Engineer: The target is the mutator MutT protein (7,8-dihydro-8-oxoguanine-triphosphatase) from Bacillota.

Target sequence: MSIRNSAKAIIIKDGKLLCTKNKDQFGIFYLLPGGGQNKGENIIEALKRECKEEIGAEVEVGDLKFVRDYIGKNHEFKEWDSDVHQIEYMFICFLKGEINYEKANEKDAYQIGIEWIDLKNLKGVRIYPKKLSEVIKEDGSFEDIVYLGDVN

Starting minibinder: GKSLFQQVLDEFGPESLMFMAMQTVYEYLKMQGEKPKPDELTLDDVERTIETMEDEDFKEVLRRAVEGYKRR

Predicted starting complex, target first:
């Protein structure tokens, strides 16, 4: 069982955070755009590829802002994913042009796809990791901590 | 040989549509009073369980994830 690396994009525009919109039996939940690193690409290359695949967007990658571990056995879904261990690198990103939903592979699978979430409402939505609502402030600024720990 | 769980996790990762669909099925079975185990969840279990769900739009999302996996 290996530890995987994943890259995530923090894209904030007009006081709103861009998230993928997902559904399970508990309802709607949100994730940052991004995904796993493939062998042979660096983490920034992975992030750019995933943004094209998930949201149909070109991005300029800024500073690395947060890093988290997800150690499945320590969290609420451990009966399912106790063998999962992932490190997520969360970068500030800026859109280069418009989001093109027709080019996003994940768009067909999610039907409602992506959503801009008002920063004032982050604590009121089911977003993972939940820590995001604590470290991304309503005014678009960030807590001065990089490593978030093992959180979900 | 590897379980479906391990195959999907190794090849596509925990953020893949198929892995998420399997987790949804797993949690749904638990809500129905069953005692599923991740390593024992088969493709047949996943497909059969999806068809018992009531939310047709959500079932279609799950069906697409499974069909994508099967075409690999």
């Amino acid at each position: 069982m290996s530890i995987r690396n994943s890259a995530k994009a923090i894209i904030i525009k007009d006081g709103k955070l861009l998230c993928t919109k997902n559904k399970d039996q508990f309802g709607i939940f949100y994730l940052l755009p991004g995904g796993g690193q493939n062998k042979g690409e660096n983490i920034i290359e992975a992030l750019k590829r995933e943004c094209k695949e998930e949201i149909g967007a070109e991005v300029e990658v800024g500073d690395l802002k947060f890093v988290r571990d997800y150690i499945g056995k320590n969290h609420e879904f451990k009966e399912w994913d106790s063998d999962v261990h992932q490190i997520e690198y969360m970068f500030i990103c800026f859109l280069k042009g418009e989001i093109n939903y027709e080019k996003a592979n994940e768009k067909d699978a999610y039907q409602i796809g992506i959503e801009w979430i008002d920063l004032k409402n982050l604590k009121g939505v089911r977003i993972y990791p939940k820590k995001l609502s604590e470290v991304i402030k309503e005014d678009g600024s960030f807590e001065d901590i990089v490593y978030l720990g093992d959180v979900n | 040989g590897k379980s479906l769980f391990q195959q999907v996790l190794d090849e596509f990762g925990p953020e893949s549509l198929m892995f998420m669909a399997m987790q949804t099925v797993y949690e749904y079975l638990k809500m129905q009073g069953e005692k599923p185990k991740p390593d024992e969840l088969t493709l047949d279990d996943v497909e059969r369980t999806i068809e018992t769900m009531e939310d047709e739009d959500f079932k279609e999302v799950l069906r697409r994830a499974v069909e994508g996996y099967k075409r690999r």

Analyst: All structures, and all verdicts on whether binding rises, falls or holds, are computed rather than measured.

Engineer: Binder M20 rests on target F29, and binder E27 on target Q25. Should M20Q/E27H be considered a gain-of-binding variant?

Analyst: No, predicted binding is neutral, so the start remains the running best. Q20 only grazes target I112, while H27 hydrogen-bonds to target Q25. New polar contact may offset lost packing.

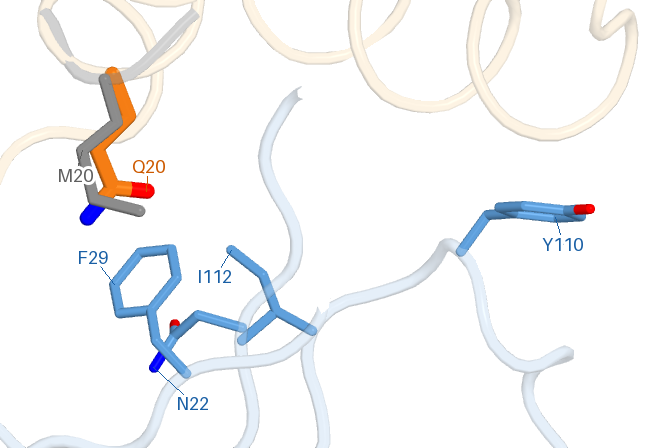
M20Q, old side chain gray and new orange, with target F29 and I112 in blue. These views use one predicted model apiece and draw its polar contacts as dashes; the text follows the consensus of the predictions, so the two can differ.

Engineer: Binder M22 lies against target W80. Is M22W likely to gain or lose affinity?

Analyst: Likely to lose it. No reliable bound arrangement emerges; perhaps a rigid indole cannot fit where flexible methionine does.

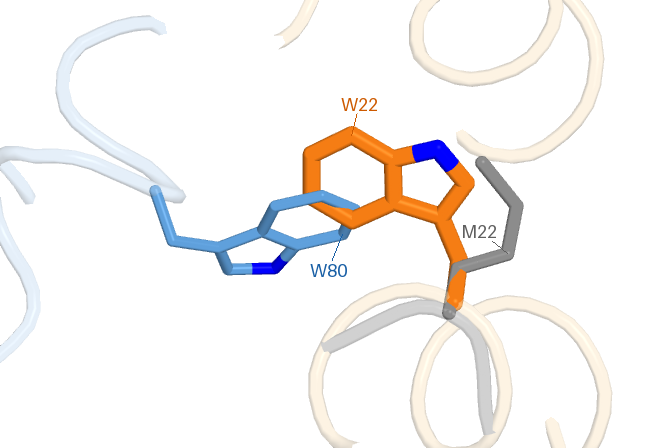
M22W laid onto the earlier pose, beside target W80.

Engineer: Binder K30 forms a salt bridge with target E79, and binder F58 touches target K23 and D24. What is the effect of K30Y/F58R?

Analyst: Negative, by prediction, with the binder's placement uncertain. Losing the bridge could hurt, as could putting arginine near positive K23.

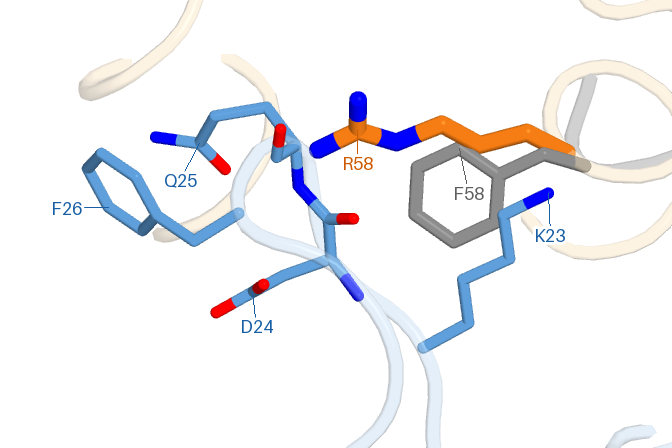
F58R laid onto the earlier pose, near target K23 and D24.

Engineer: Binder E27, on helix 2, touches target Q25. True or false: relative to the running best, E27Y would favor binding.

Analyst: True, by a large predicted margin, and it becomes the running best. Y27 keeps that contact, reaches target F77 and W80, and hydrogen-bonds to F77's backbone. Tyrosine seems suited to spanning these patches, offering both a ring and a hydroxyl.

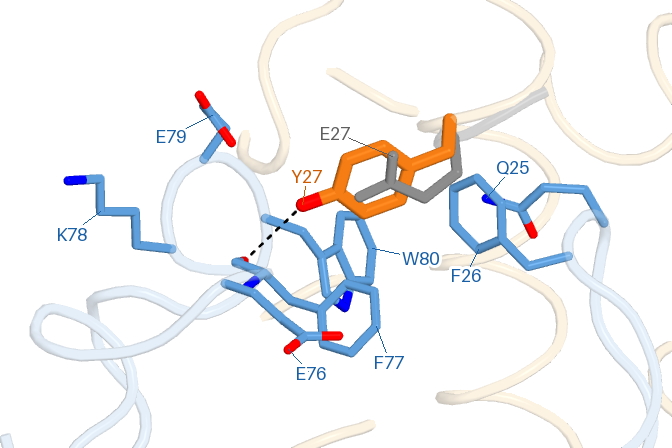
E27Y with target Q25, F77 and W80.

Engineer: Binder L17 touches target A109, Y110 and Q111. Binder Q23 meets target F77 and W80, hydrogen-bonding to the latter. Your call on L17P/Q23R: keep, cut or indifferent?

Analyst: Keep; modelled binding improves greatly, and both mutations carry forward. P17 retains target A109 and Y110, while R23 stays against both rings and pairs with target D24, despite target R126 nearby. Proline may steady the start of helix 2 and arginine may suit the acidic surroundings, but their contributions are not separated.

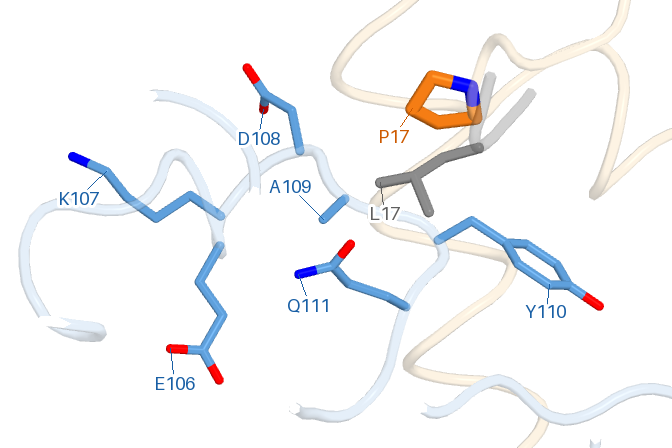
L17P with target A109, Y110 and Q111.

Engineer: Binder R23 has that salt bridge and ring packing, while binder Y28 has no consistent partner. Should I worry about R23V/Y28M, or welcome it?

Analyst: Worry; binding is predicted to worsen sharply, with no dependable pose. Valine lacks arginine's reach and charge, a plausible cause, though Y28M may contribute.

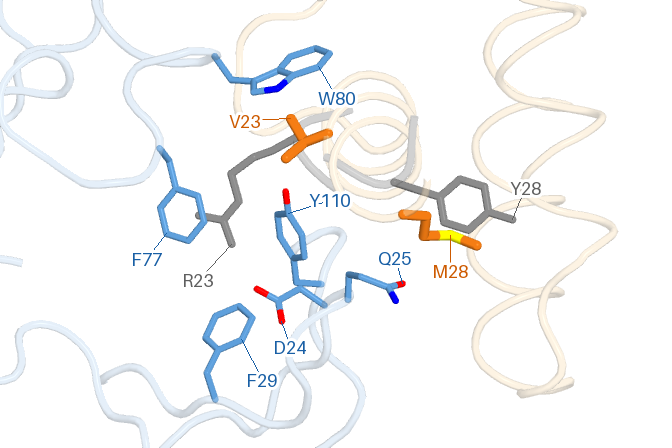
R23V/Y28M with target D24, F77 and W80.

Engineer: Binder A21 just brushes target Y110. Does A21Y count as a gain-of-binding variant?

Analyst: No, computed binding is about level, so alanine stays. Y21 skims target K23, Y110, Q111 and I112, apparently too lightly for its bulk to help.

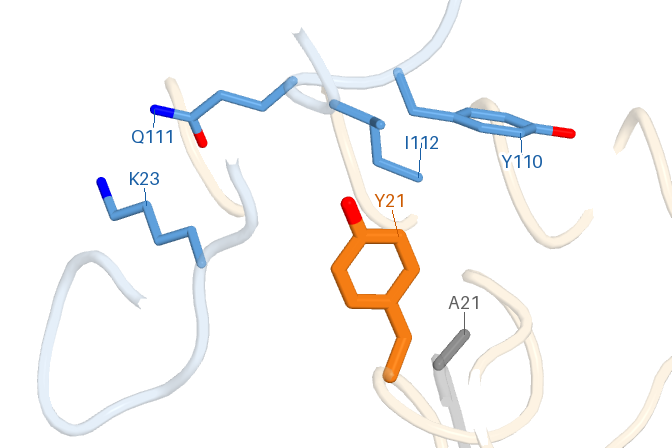
A21Y with target K23, Y110, Q111 and I112.

Engineer: Binder F5 touches target W80, and binder R64 hydrogen-bonds to the backbone of target A109 and Q111. Assess F5L/R64Y for affinity.

Analyst: Likely to lose affinity. L5 still meets W80, but Y64 finds no lasting contact. Arginine's lost backbone bonds may explain it, although neither mutation is tested alone.

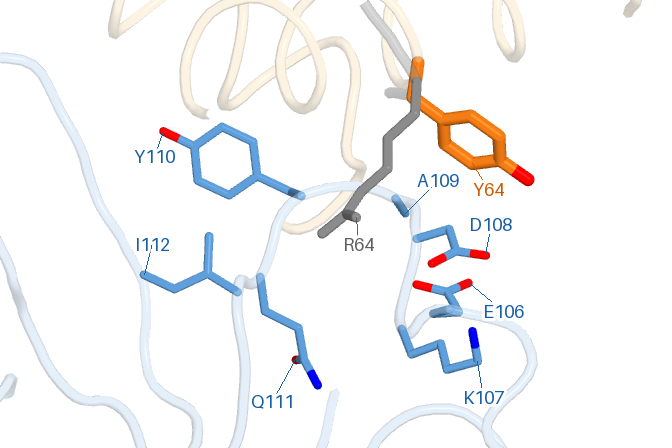
R64Y with target A109 and Q111.

Engineer: Binder Y26 lies against target E79 and W80. A verdict on the effect of Y26K?

Analyst: Negative, and strongly so in the prediction. The binder cannot be placed with confidence. Aromatic packing here probably matters more than a possible charge pair with E79.

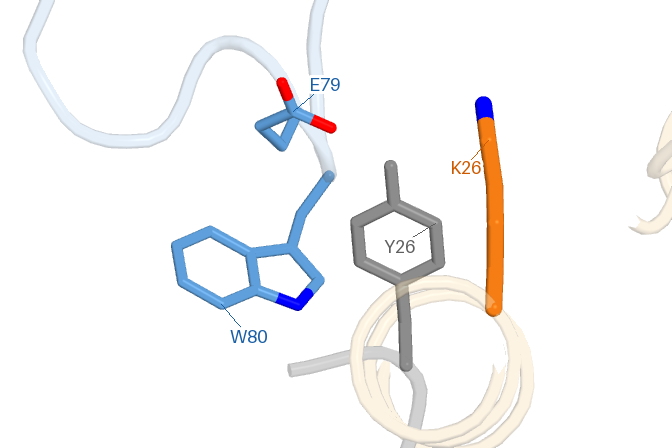
Y26K with target E79 and W80.

Engineer: Binder loop residue E15 hydrogen-bonds to target S6 and Q86 and pairs with target K8; binder R72 has no steady partner. True or false: E15Q/R72Y would favor binding.

Analyst: False; binding is expected to hold, and the running best stands. Q15 hydrogen-bonds to target K8 and touches target L31, while Y72 meets target K107. Losing glutamate's salt bridge may be balanced by these contacts and less repulsion from nearby target E88.

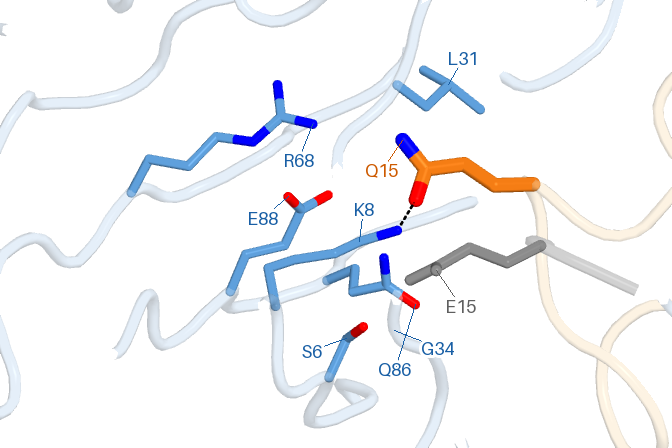
E15Q with target K8, L31 and E88.

Engineer: Binder E15 therefore keeps its network, and binder D55 forms a salt bridge with target K23. Keep, cut or indifferent on E15N/D55Q?

Analyst: Cut; predicted binding worsens. N15 hardly reaches target Q86, and Q55 only brushes target Q25. Both salt bridges disappear, and asparagine may be too short to substitute as glutamine does.

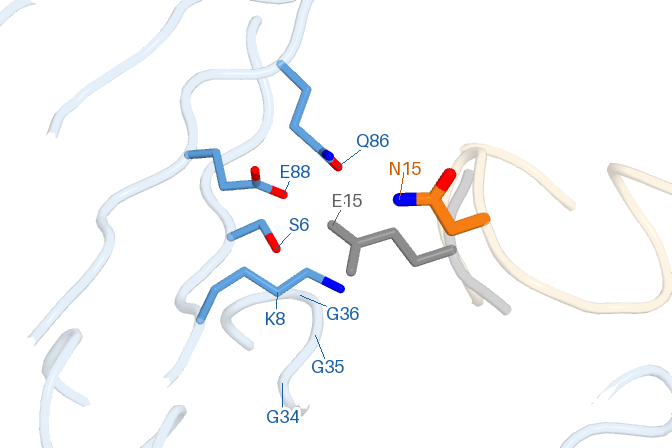
E15N with target S6, K8 and Q86.

Engineer: Binder T24 touches target D24 and hydrogen-bonds to target Y110; binder Y27 spans target Q25, F77 and W80. Should I worry about T24S/Y27M, or welcome it?

Analyst: Neither; modelled binding is about the same, and the pair is not adopted. S24 keeps the hydrogen bond, M27 shifts to target D24 and F26, and binder Y28 picks up target Q25. This alternative packing may compensate for the missing ring.

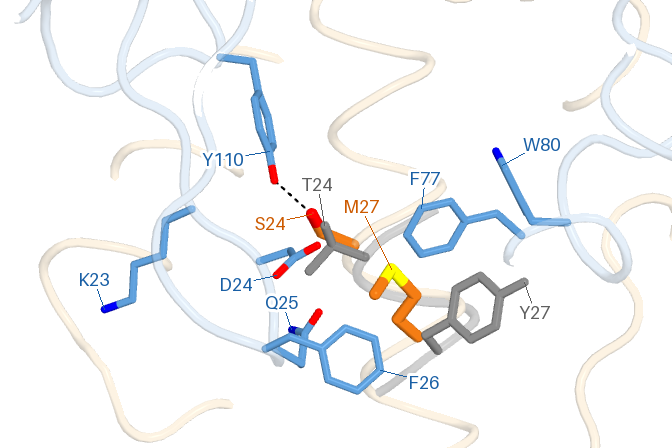
T24S/Y27M with target D24, F26 and Y110.

Engineer: Binder G13, in the loop before helix 2, grazes target R4. Should G13D be considered a gain-of-binding variant?

Analyst: No, the predicted loss is large. D13 gains a salt bridge to R4, but binder L9, R23 and V61 lose contacts with target V84, D24 and I112, respectively. The loop may need a backbone shape that glycine adopts more easily.

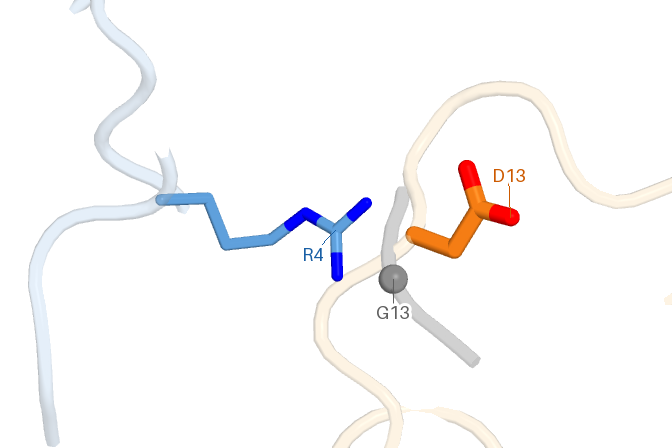
G13D with target R4.

Engineer: Binder F58, on helix 4, rests on target K23, D24 and Q25. Is F58L likely to gain or lose affinity?

Analyst: Likely to gain, making it the running best. L58 retains target K23 and D24. Elsewhere, binder R23 switches from target D24 to D81, and binder Y27 adds a hydrogen bond to target E79's backbone. A smaller hydrophobic residue may let the binder settle better; the local contacts alone do not explain it.

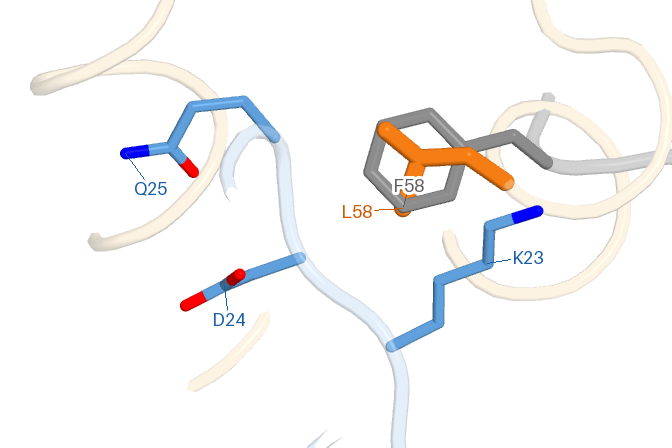
F58L with target K23, D24 and Q25.

Engineer: Binder F5 touches target W80, and binder F19 touches target W80 and V84. What does F5M/F19W do?

Analyst: Positive, as computed, and both join the running best. The packing partners remain, and W19 adds a hydrogen bond to target D81. The indole NH, which phenylalanine lacks, could be responsible, but this step does not separate it from M5.

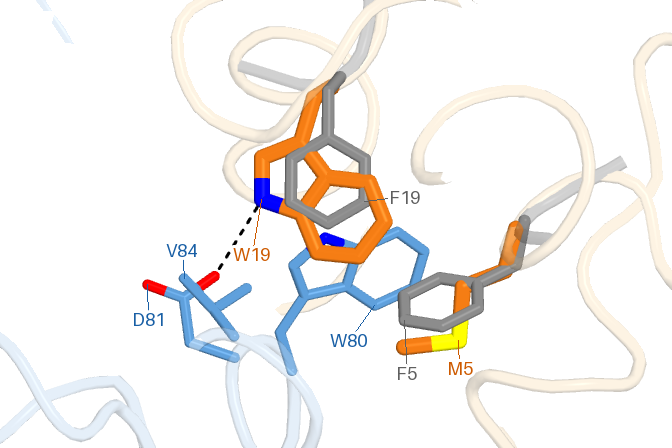
F5M/F19W with target W80, D81 and V84.

Engineer: Binder E15 still engages target S6, K8 and Q86, while binder Y27 packs across target Q25, F77, E79 and W80, with backbone hydrogen bonds too. True or false: E15D/Y27E would favor binding.

Analyst: False; it is predicted to disfavor binding heavily. D15 keeps its hydrogen bonds but loses the bridge to target K8, and E27 retains only target F77. Aspartate's shorter reach, the missing ring and an acid near target E79 could all contribute.

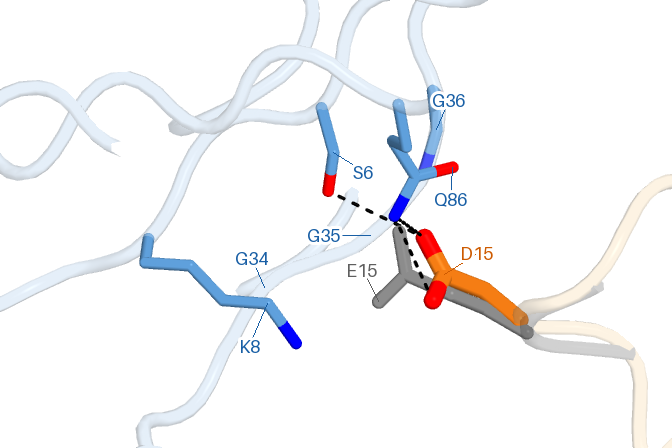
E15D with target S6, K8 and Q86.

Engineer: Which design ranks best overall?

Analyst: The one carrying F5M/L17P/F19W/Q23R/E27Y/F58L. It is predicted to bind far better than the start, with a confidently modelled interface.

Its sequence: GKSLMQQVLDEFGPESPMWMAMRTVYYYLKMQGEKPKPDELTLDDVERTIETMEDEDLKEVLRRAVEGYKRR

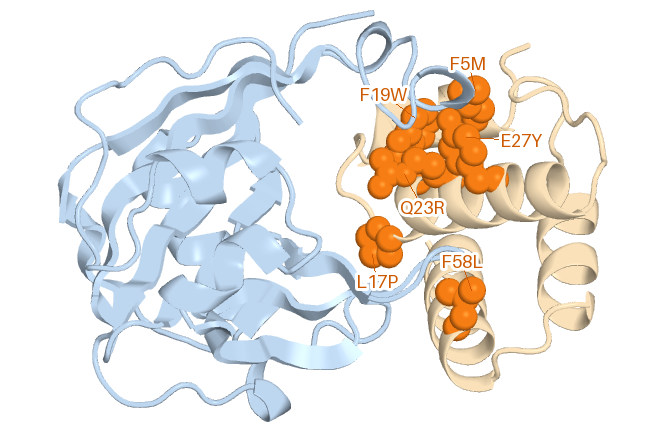
The whole final complex, target pale blue and binder pale orange, with side chains that differ from the start as orange spheres.

Engineer: What does this target want from a binder?

Analyst: The predictions favor surrounding target W80 with aromatic and flexible side chains, chiefly from helix 2. On the binder, that means methionine at 22, tyrosine at 26, and residues that both pack and make polar contacts: W19 and R23 toward target D81, and Y27 toward the target backbone around F77. Y27 gives the clearest single gain, although methionine there holds level alongside T24S. M5, P17, W19 and R23 improve the ranking only as members of pairs.

Around that core, the predictions favor binder leucine at 58 against target K23 and D24, glycine at 13, and a polar residue at 15 long enough to reach target K8. The best design also lines target Y110 with binder P17, M20 and T24, and retains binder K30, D55 and R64, each replaced only within a losing pair.

They argue against tryptophan at binder position 22, lysine at 26 and aspartate at 13, and against the combinations that put valine at 23, glutamate at 27 or a shorter side chain at 15.